Biochemist: The target is the gamma subunit of sarcosine oxidase from Rhizobiaceae: MNFVLRHPVEELLAAAPAEPALNHLSVPRNRASWSVLAHKGSEATVVQALAAIEGASVRFCGPEEWLVVTNRDGAGAVASALAAIPGASVVEQGDGRTVFSLAGPDSRALLAKCTALDLHPDAFAIGRSANALVCHVGGNVARVARDTYEITVMRSFAASFFSEICLLGREFGLSAGFAD

The starting design is a 75-residue minibinder: SSEFIKKLKEFFTEKFDEYSDEISKFFDDNEELFENLNEEMILLLIYYFLKDLFGDDFTFEDFEEIIDEFYEYIQ

This is the structural model for those sequences.
Amino acid sequence: MNFVLRHPVEELLAAAPAEPALNHLSVPRNRASWSVLAHKGSEATVVQALAAIEGASVRFCGPEEWLVVTNRDGAGAVASALAAIPGASVVEQGDGRTVFSLAGPDSRALLAKCTALDLHPDAFAIGRSANALVCHVGGNVARVARDTYEITVMRSFAASFFSEICLLGREFGLSAGFAD
Amino acid sequence: SSEFIKKLKEFFTEKFDEYSDEISKFFDDNEELFENLNEEMILLLIYYFLKDLFGDDFTFEDFEEIIDEFYEYIQ
């Protein structure tokens, strides 16, 4: 018997429009991620090793914790590099985390309805990331481009997050769809 | 940038003048490394250094308040 791996928002997206609007929530299915925890006394070594990682986005979660995200194509090389970091515990997240990409001219305004995180460009520059409550769930928010934010939540919260951000996004004409 | 790192050194040596020699040495010892790091990672390395210097009662929240002060200083 072949098991079909279902994305947590698969049935919610069944009615999604075919064409992306200017404000769009992409749901990539080709992502890999790892949680990285620095052991006490190894934090500086871990940060330096993370700075050298290529082909992945390193996202701040706290002074001893990072989320590393990449496309699945490069995941083997990234996993090997992370496993070599002395003084870190590295846990592959697999399907335990769901990544969403919110893009568009109103992306910041929409996200601001969902989080108390200070999203002003002076406080939240491109490349900045932080853990925060977003649409009532814990997640990691990363600003990956001027009008593009990536939000990573635990799989068990993905459907709730998706439903809430889509509801709040109606005033901005938000569309949503899988991205591969 | 070079200028960002220079301003950090000036700010921290002035703010914590009791430790100015230790802070100055820290920046000098890591000059090449800082040129290859983004601002967030540079700030984290400073936090770990200060935590080692000040002890476990110095929290990340304490550091974040200092960084808010730094950004006002360079405006």

Where do they meet?

Structural biologist: Mostly along the binder's third helix. Its Met41, Leu44, Leu45 and Tyr48 cover a largely hydrophobic target patch that includes Ala44, Val47, Leu50, Ala51, Phe60 and Trp66. Each chain has a Phe60, and the two touch. All structures here are computed, and every binding outcome is a prediction rather than a measurement.

Biochemist: Is binding preserved in the L33F+E40D+Y48R variant?

Structural biologist: No, it's predicted to fall sharply, and no reliable pose emerges. Binder Tyr48 originally lies against target Glu43, Ala44 and Val47 and hydrogen-bonds to the Pro63 backbone. A flexible, charged arginine may replace that ring poorly, though three simultaneous mutations leave the cause open.

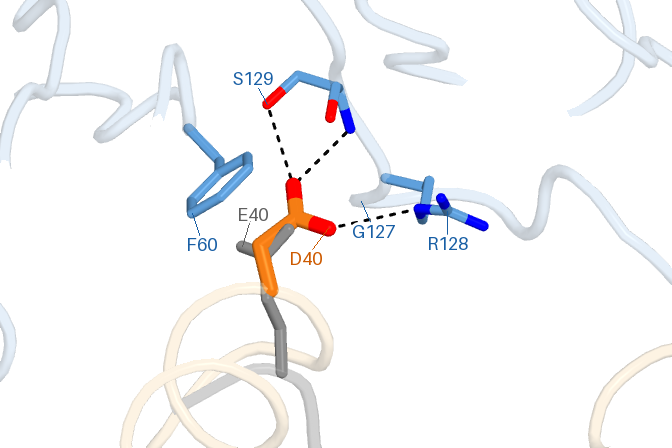
E40D near target Phe60, Arg128 and Ser129, with the old side chain gray, the new one orange and target residues blue. Each close-up shows one of several predicted models, with close polar atoms joined by dashes; the text goes by what most predictions agree on, which may be fewer bonds.

Biochemist: Does L33F+E40D+F60W hurt or help?

Structural biologist: Neither, by prediction, so the start remains the incumbent. Binder Asp40 gains a salt bridge to target Arg128 and a hydrogen bond to the Ser129 backbone, while Trp60 keeps the old ring's partners. Binder Tyr47 and Tyr48 lose some packing, perhaps offsetting the gains. Since L33F and E40D are tolerated here, suspicion for the previous loss shifts toward Y48R.

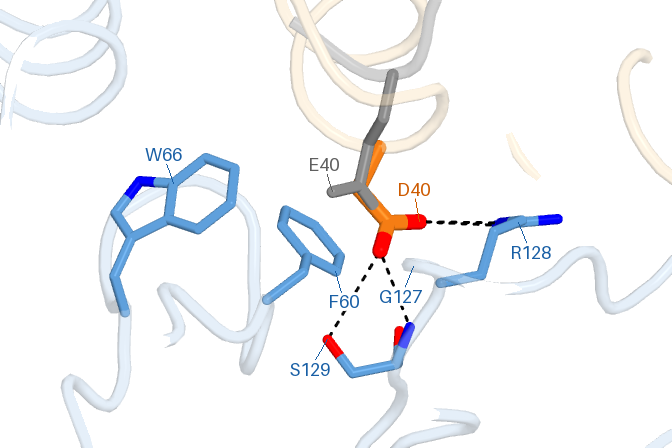
E40D beside target Phe60, Trp66, Arg128 and Ser129.

Biochemist: Would you expect E40K+L44S to destabilise the complex?

Structural biologist: Yes, likely severely, with no dependable placement of the binder. Its Leu44 rests on target Phe60 and Trp66, which a small, polar serine would cover poorly. Lys40 would also bring positive charge near target Arg128. Either could contribute.

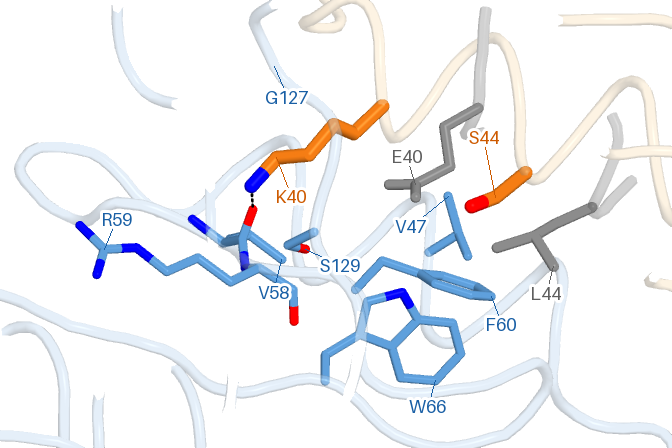
E40K and L44S with target Val47, Phe60 and Trp66.

Biochemist: Weaker or stronger with E40D+F60I?

Structural biologist: Much weaker in the prediction, and the pose is uncertain. Asp40 is tolerated alongside L33F and F60W, so I suspect the isoleucine. Binder position 60 may need a broad aromatic face against target Phe60 and Pro63.

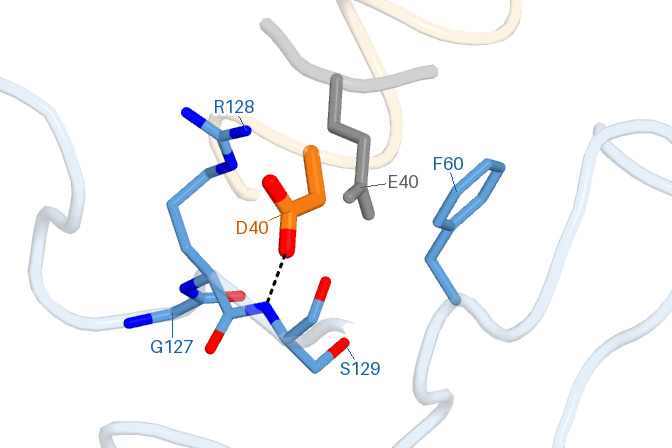
E40D with target Phe60, Gly127, Arg128 and Ser129.

Biochemist: What's the effect of L33M+E40V+L44F?

Structural biologist: Negative, and strongly so, as modelled. There's no trustworthy pose to inspect. Phenylalanine at binder position 44 might crowd target Phe60 and Trp66, and valine at 40 offers no polar group, but these effects can't be separated from L33M.

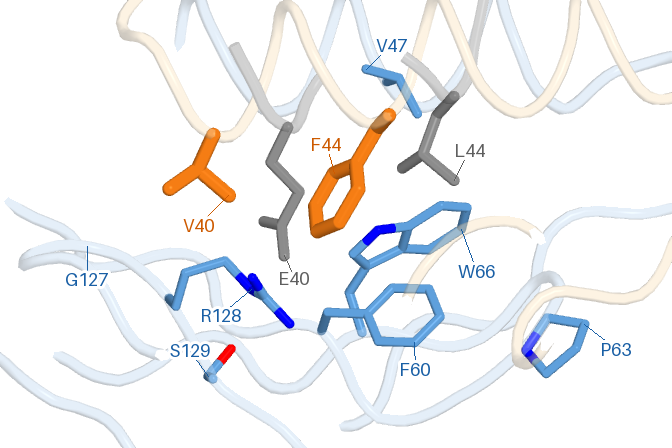
L44F and E40V among target Val47, Phe60, Pro63 and Trp66.

Biochemist: Briefly, L33V+E40K+Y47K and binding?

Structural biologist: Predicted to impair it badly, again without a settled pose. The binder gives up the Tyr47 ring that meets target Pro63, and Lys40 once more risks repulsion from target Arg128. Both are plausible causes, and neither is isolated.

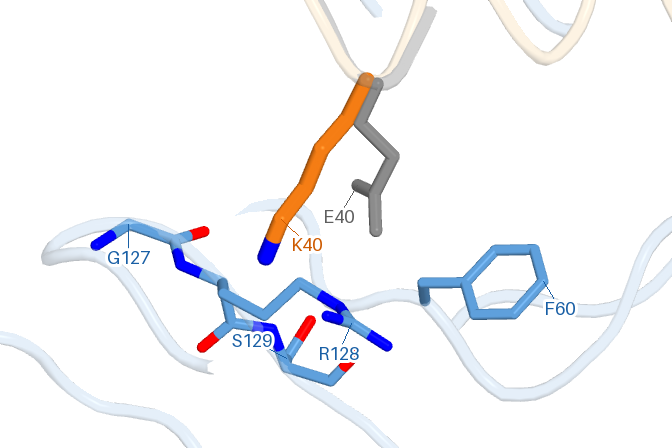
E40K, laid onto the earlier design's pose, near target Phe60, Arg128 and Ser129.

Biochemist: Does binding survive L44V+F60W?

Structural biologist: It's predicted to survive and improve, making this the incumbent. Binder Val44 keeps leucine's partners, target Phe60 and Trp66, and adds Val47 and Pro63. Trp60 still meets target Phe60 and Pro63. Binder Glu40 now reaches target Trp66 and Arg128 and hydrogen-bonds to the Ser129 backbone, although Tyr48 loses its hydrogen bond and some packing. The shorter valine may let the helix settle differently, but the two mutations share the credit.

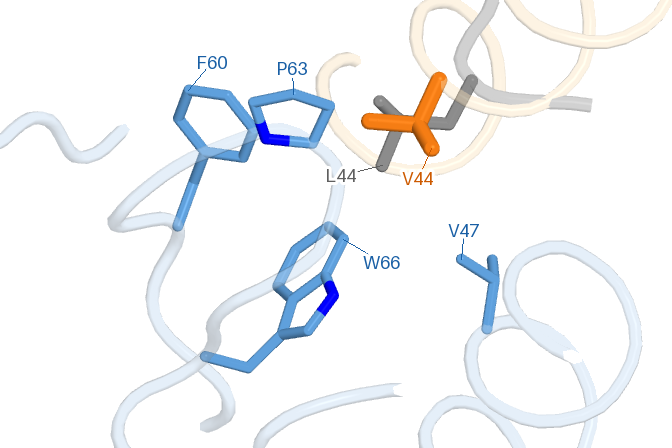
L44V among target Val47, Phe60, Pro63 and Trp66.

Biochemist: Does L33Q+Y48Q help or hurt?

Structural biologist: It hurts considerably in the prediction. Binder Gln33 gains a hydrogen bond to target Gln48, but the glutamine replacing binder Tyr48 touches only target Glu43 and lets go of Pro63. I infer that a new polar contact is poor compensation for losing the ring's packing.

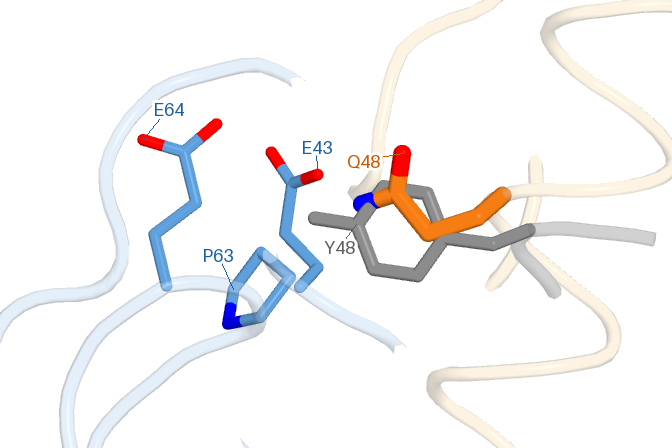
Y48Q beside target Glu43, Pro63 and Glu64.

Biochemist: Should E40A+V44Q destabilise the complex?

Structural biologist: Yes, it's likely destabilised. Binder Ala40 only grazes target Arg128, giving up glutamate's salt bridge there and its hydrogen bond to Ser129. Gln44 hydrogen-bonds to target Trp66 but loses Pro63, and puts an amide into a hydrophobic patch. Binder Tyr48 recovers its earlier contacts, apparently without making up the difference.

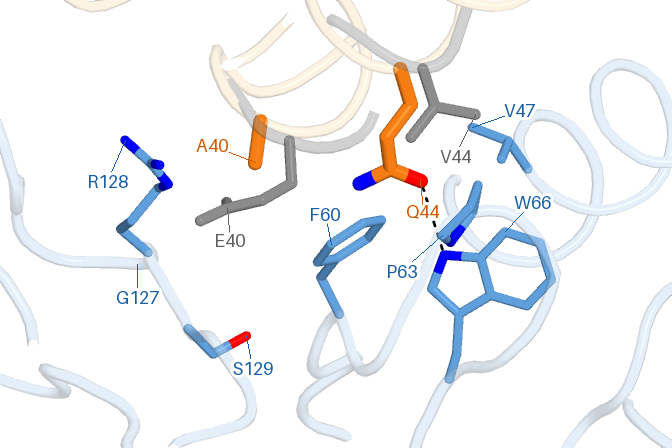
V44Q and E40A with target Val47, Phe60, Trp66, Arg128 and Ser129.

Biochemist: Stronger or weaker with E40Y+V44A?

Structural biologist: Far weaker, as computed. Binder Tyr40 lies against target Phe60 and Arg128 but makes neither of glutamate's polar links. Ala44 retains only target Trp66, losing Val47, Phe60 and Pro63. Alanine probably leaves the centre of the interface underfilled.

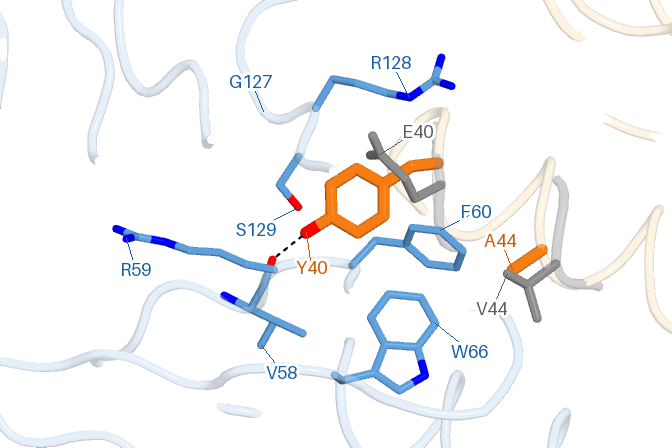
E40Y and V44A near target Phe60, Trp66, Arg128 and Ser129.

Biochemist: What effect does E40Q+Y71H have?

Structural biologist: A positive one is predicted, and both mutations join the incumbent. Binder Gln40 keeps the hydrogen bond to the target's Ser129 backbone and still packs against Phe60 and Arg128, but the salt bridge and Trp66 contact go. His71 drops the hydrogen bond that binder Tyr71 makes to Arg128. These contacts don't explain the gain, though they show that the salt bridge is dispensable here.

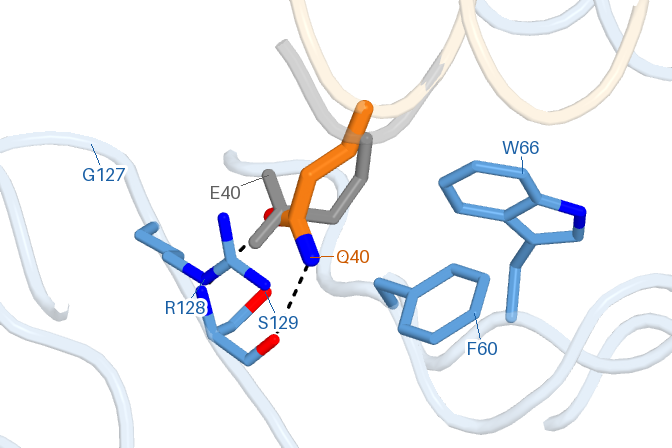
E40Q beside target Phe60, Trp66, Arg128 and Ser129.

Biochemist: In short, Y47V+D56K and binding?

Structural biologist: Heavily impaired, the prediction says. Binder Val47 falls short of target Pro63, where the tyrosine rests, and binder Val44 loses that proline too. Swapping binder Asp56 for lysine also removes a salt bridge to target Lys40 and puts like charges in the same neighbourhood. Either loss could matter.

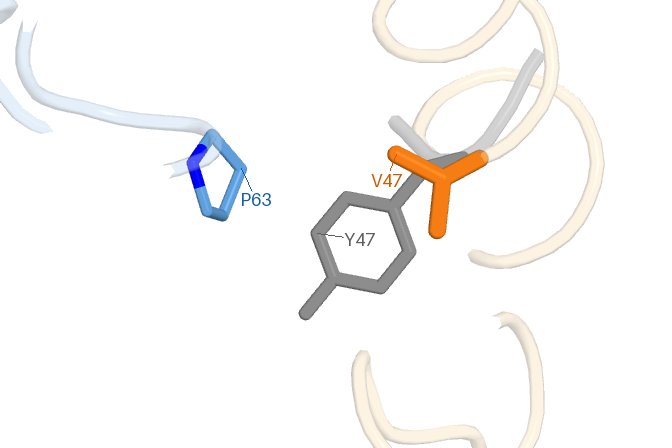
Y47V next to target Pro63.

Biochemist: Is binding retained with Q40F+V44I+L45K?

Structural biologist: No, a large reduction is predicted, with no convincing pose. Phenylalanine can't supply binder Gln40's side-chain hydrogen bond, isoleucine adds bulk at 44, and lysine places a charge where Leu45 covers target Ala44 and Val47. I can't pin the result on any one of them.

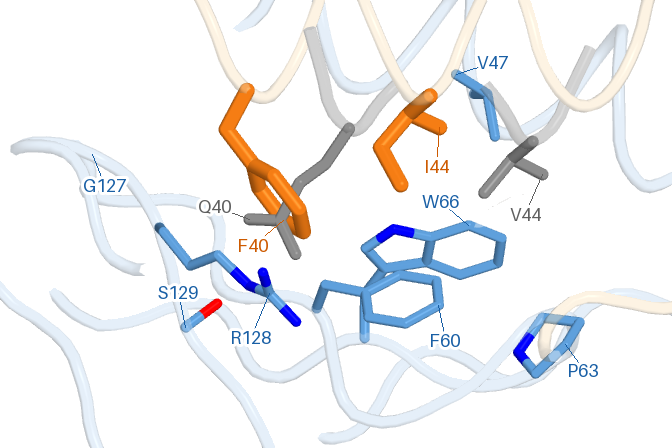
Q40F and V44I with target Val47, Phe60, Pro63, Trp66 and Arg128.

Biochemist: Would L33V+N36K+L37M hurt or help?

Structural biologist: It's predicted to help, and becomes the incumbent. In a binder loop, Leu37 merely brushes target Ala51, whereas Met37 packs against Val47, Gln48 and Ala51. Its longer, flexible side chain seems to extend the hydrophobic contact along that target helix. Binder Val33 still meets target Gln48, and position 36 stays marginal. Methionine is thus the likeliest contributor, although it isn't tested alone.

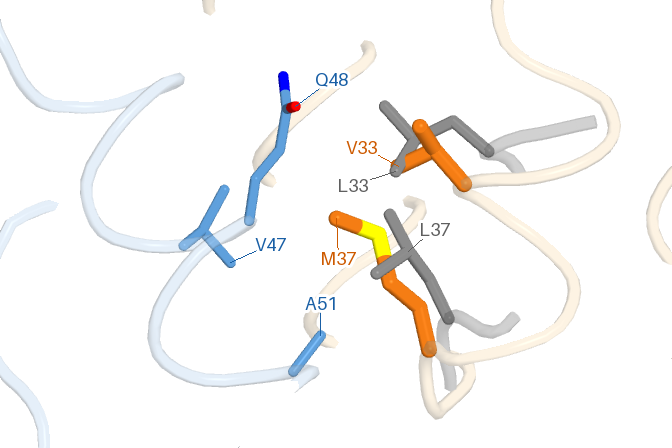
L37M and L33V against target Val47, Gln48 and Ala51.

Biochemist: Do you expect M41K+L45F+Y48W to destabilise the complex?

Structural biologist: Yes, a major destabilisation is likely, and the binder can't be placed with confidence. Its Met41 nestles among target Val47, Leu50, Ala51, Val58 and Trp66, an unwelcoming place for lysine's charge. The larger rings at binder positions 45 and 48 might also crowd the surface.

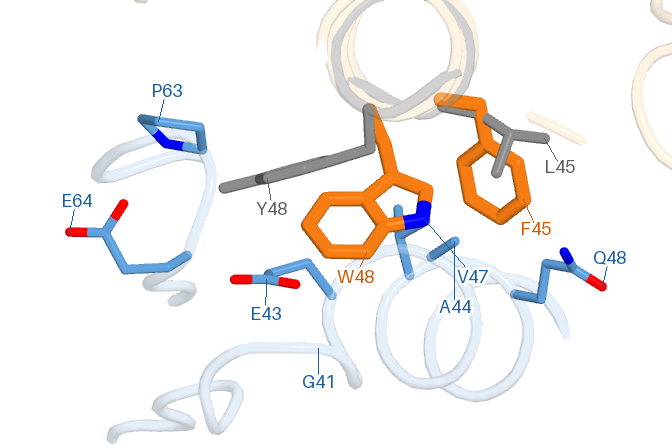
Y48W and L45F, laid onto the earlier design's pose, near target Glu43, Ala44, Val47 and Pro63.

Biochemist: Weaker or stronger with N30K+M37V+Q40H?

Structural biologist: Predicted to be much weaker. Binder Val37 reaches only target Ala51, losing Val47 and Gln48. His40 trades the Ser129 backbone hydrogen bond for one to target Arg128, and Lys30 hardly reaches the target. Binder Val44 also slips off target Val47 and Pro63, suggesting that the disturbance spreads to the centre.

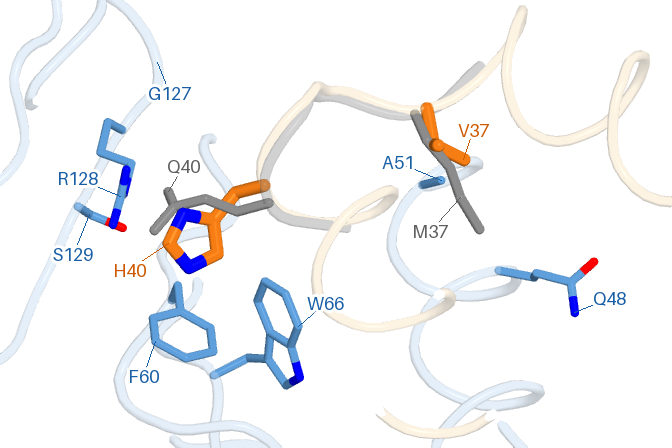
Q40H and M37V with target Gln48, Ala51, Phe60, Arg128 and Ser129.

Biochemist: Which design comes out best overall?

Structural biologist: The one carrying L33V+N36K+L37M+E40Q+L44V+F60W+Y71H, with a confidently modelled interface and predicted binding far better than the start's: SSEFIKKLKEFFTEKFDEYSDEISKFFDDNEEVFEKMNEQMILVLIYYFLKDLFGDDFTWEDFEEIIDEFHEYIQ

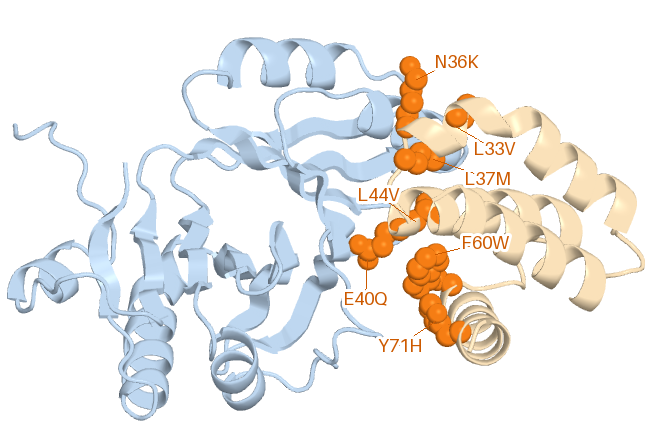
The whole final complex, with the target pale blue, the binder pale orange and side chains that differ from the start as orange spheres.

Biochemist: So what does this target want from a binder?

Structural biologist: The predictions favor a closely fitted hydrophobic centre. That means a compact valine at binder position 44 amid target Val47, Phe60, Pro63 and Trp66, with Met37, Met41 and Leu45 covering the target helix around Val47. They favor aromatic rings around target Pro63, supplied by binder Tyr47, Tyr48 and Trp60. At the edges, they favor a residue at binder position 40 that can hydrogen-bond to the target's Ser129 backbone, such as glutamine, and keeping binder Asp56, which can pair with target Lys40. Binder position 33 accepts several hydrophobic side chains.

What they disfavor is lysine at binder positions 40, 41 or 45, a polar, tiny or bulky residue at 44, a short one at 37, and loss of the aromatic rings. Every variant combines mutations, so these preferences are inferences about individual positions.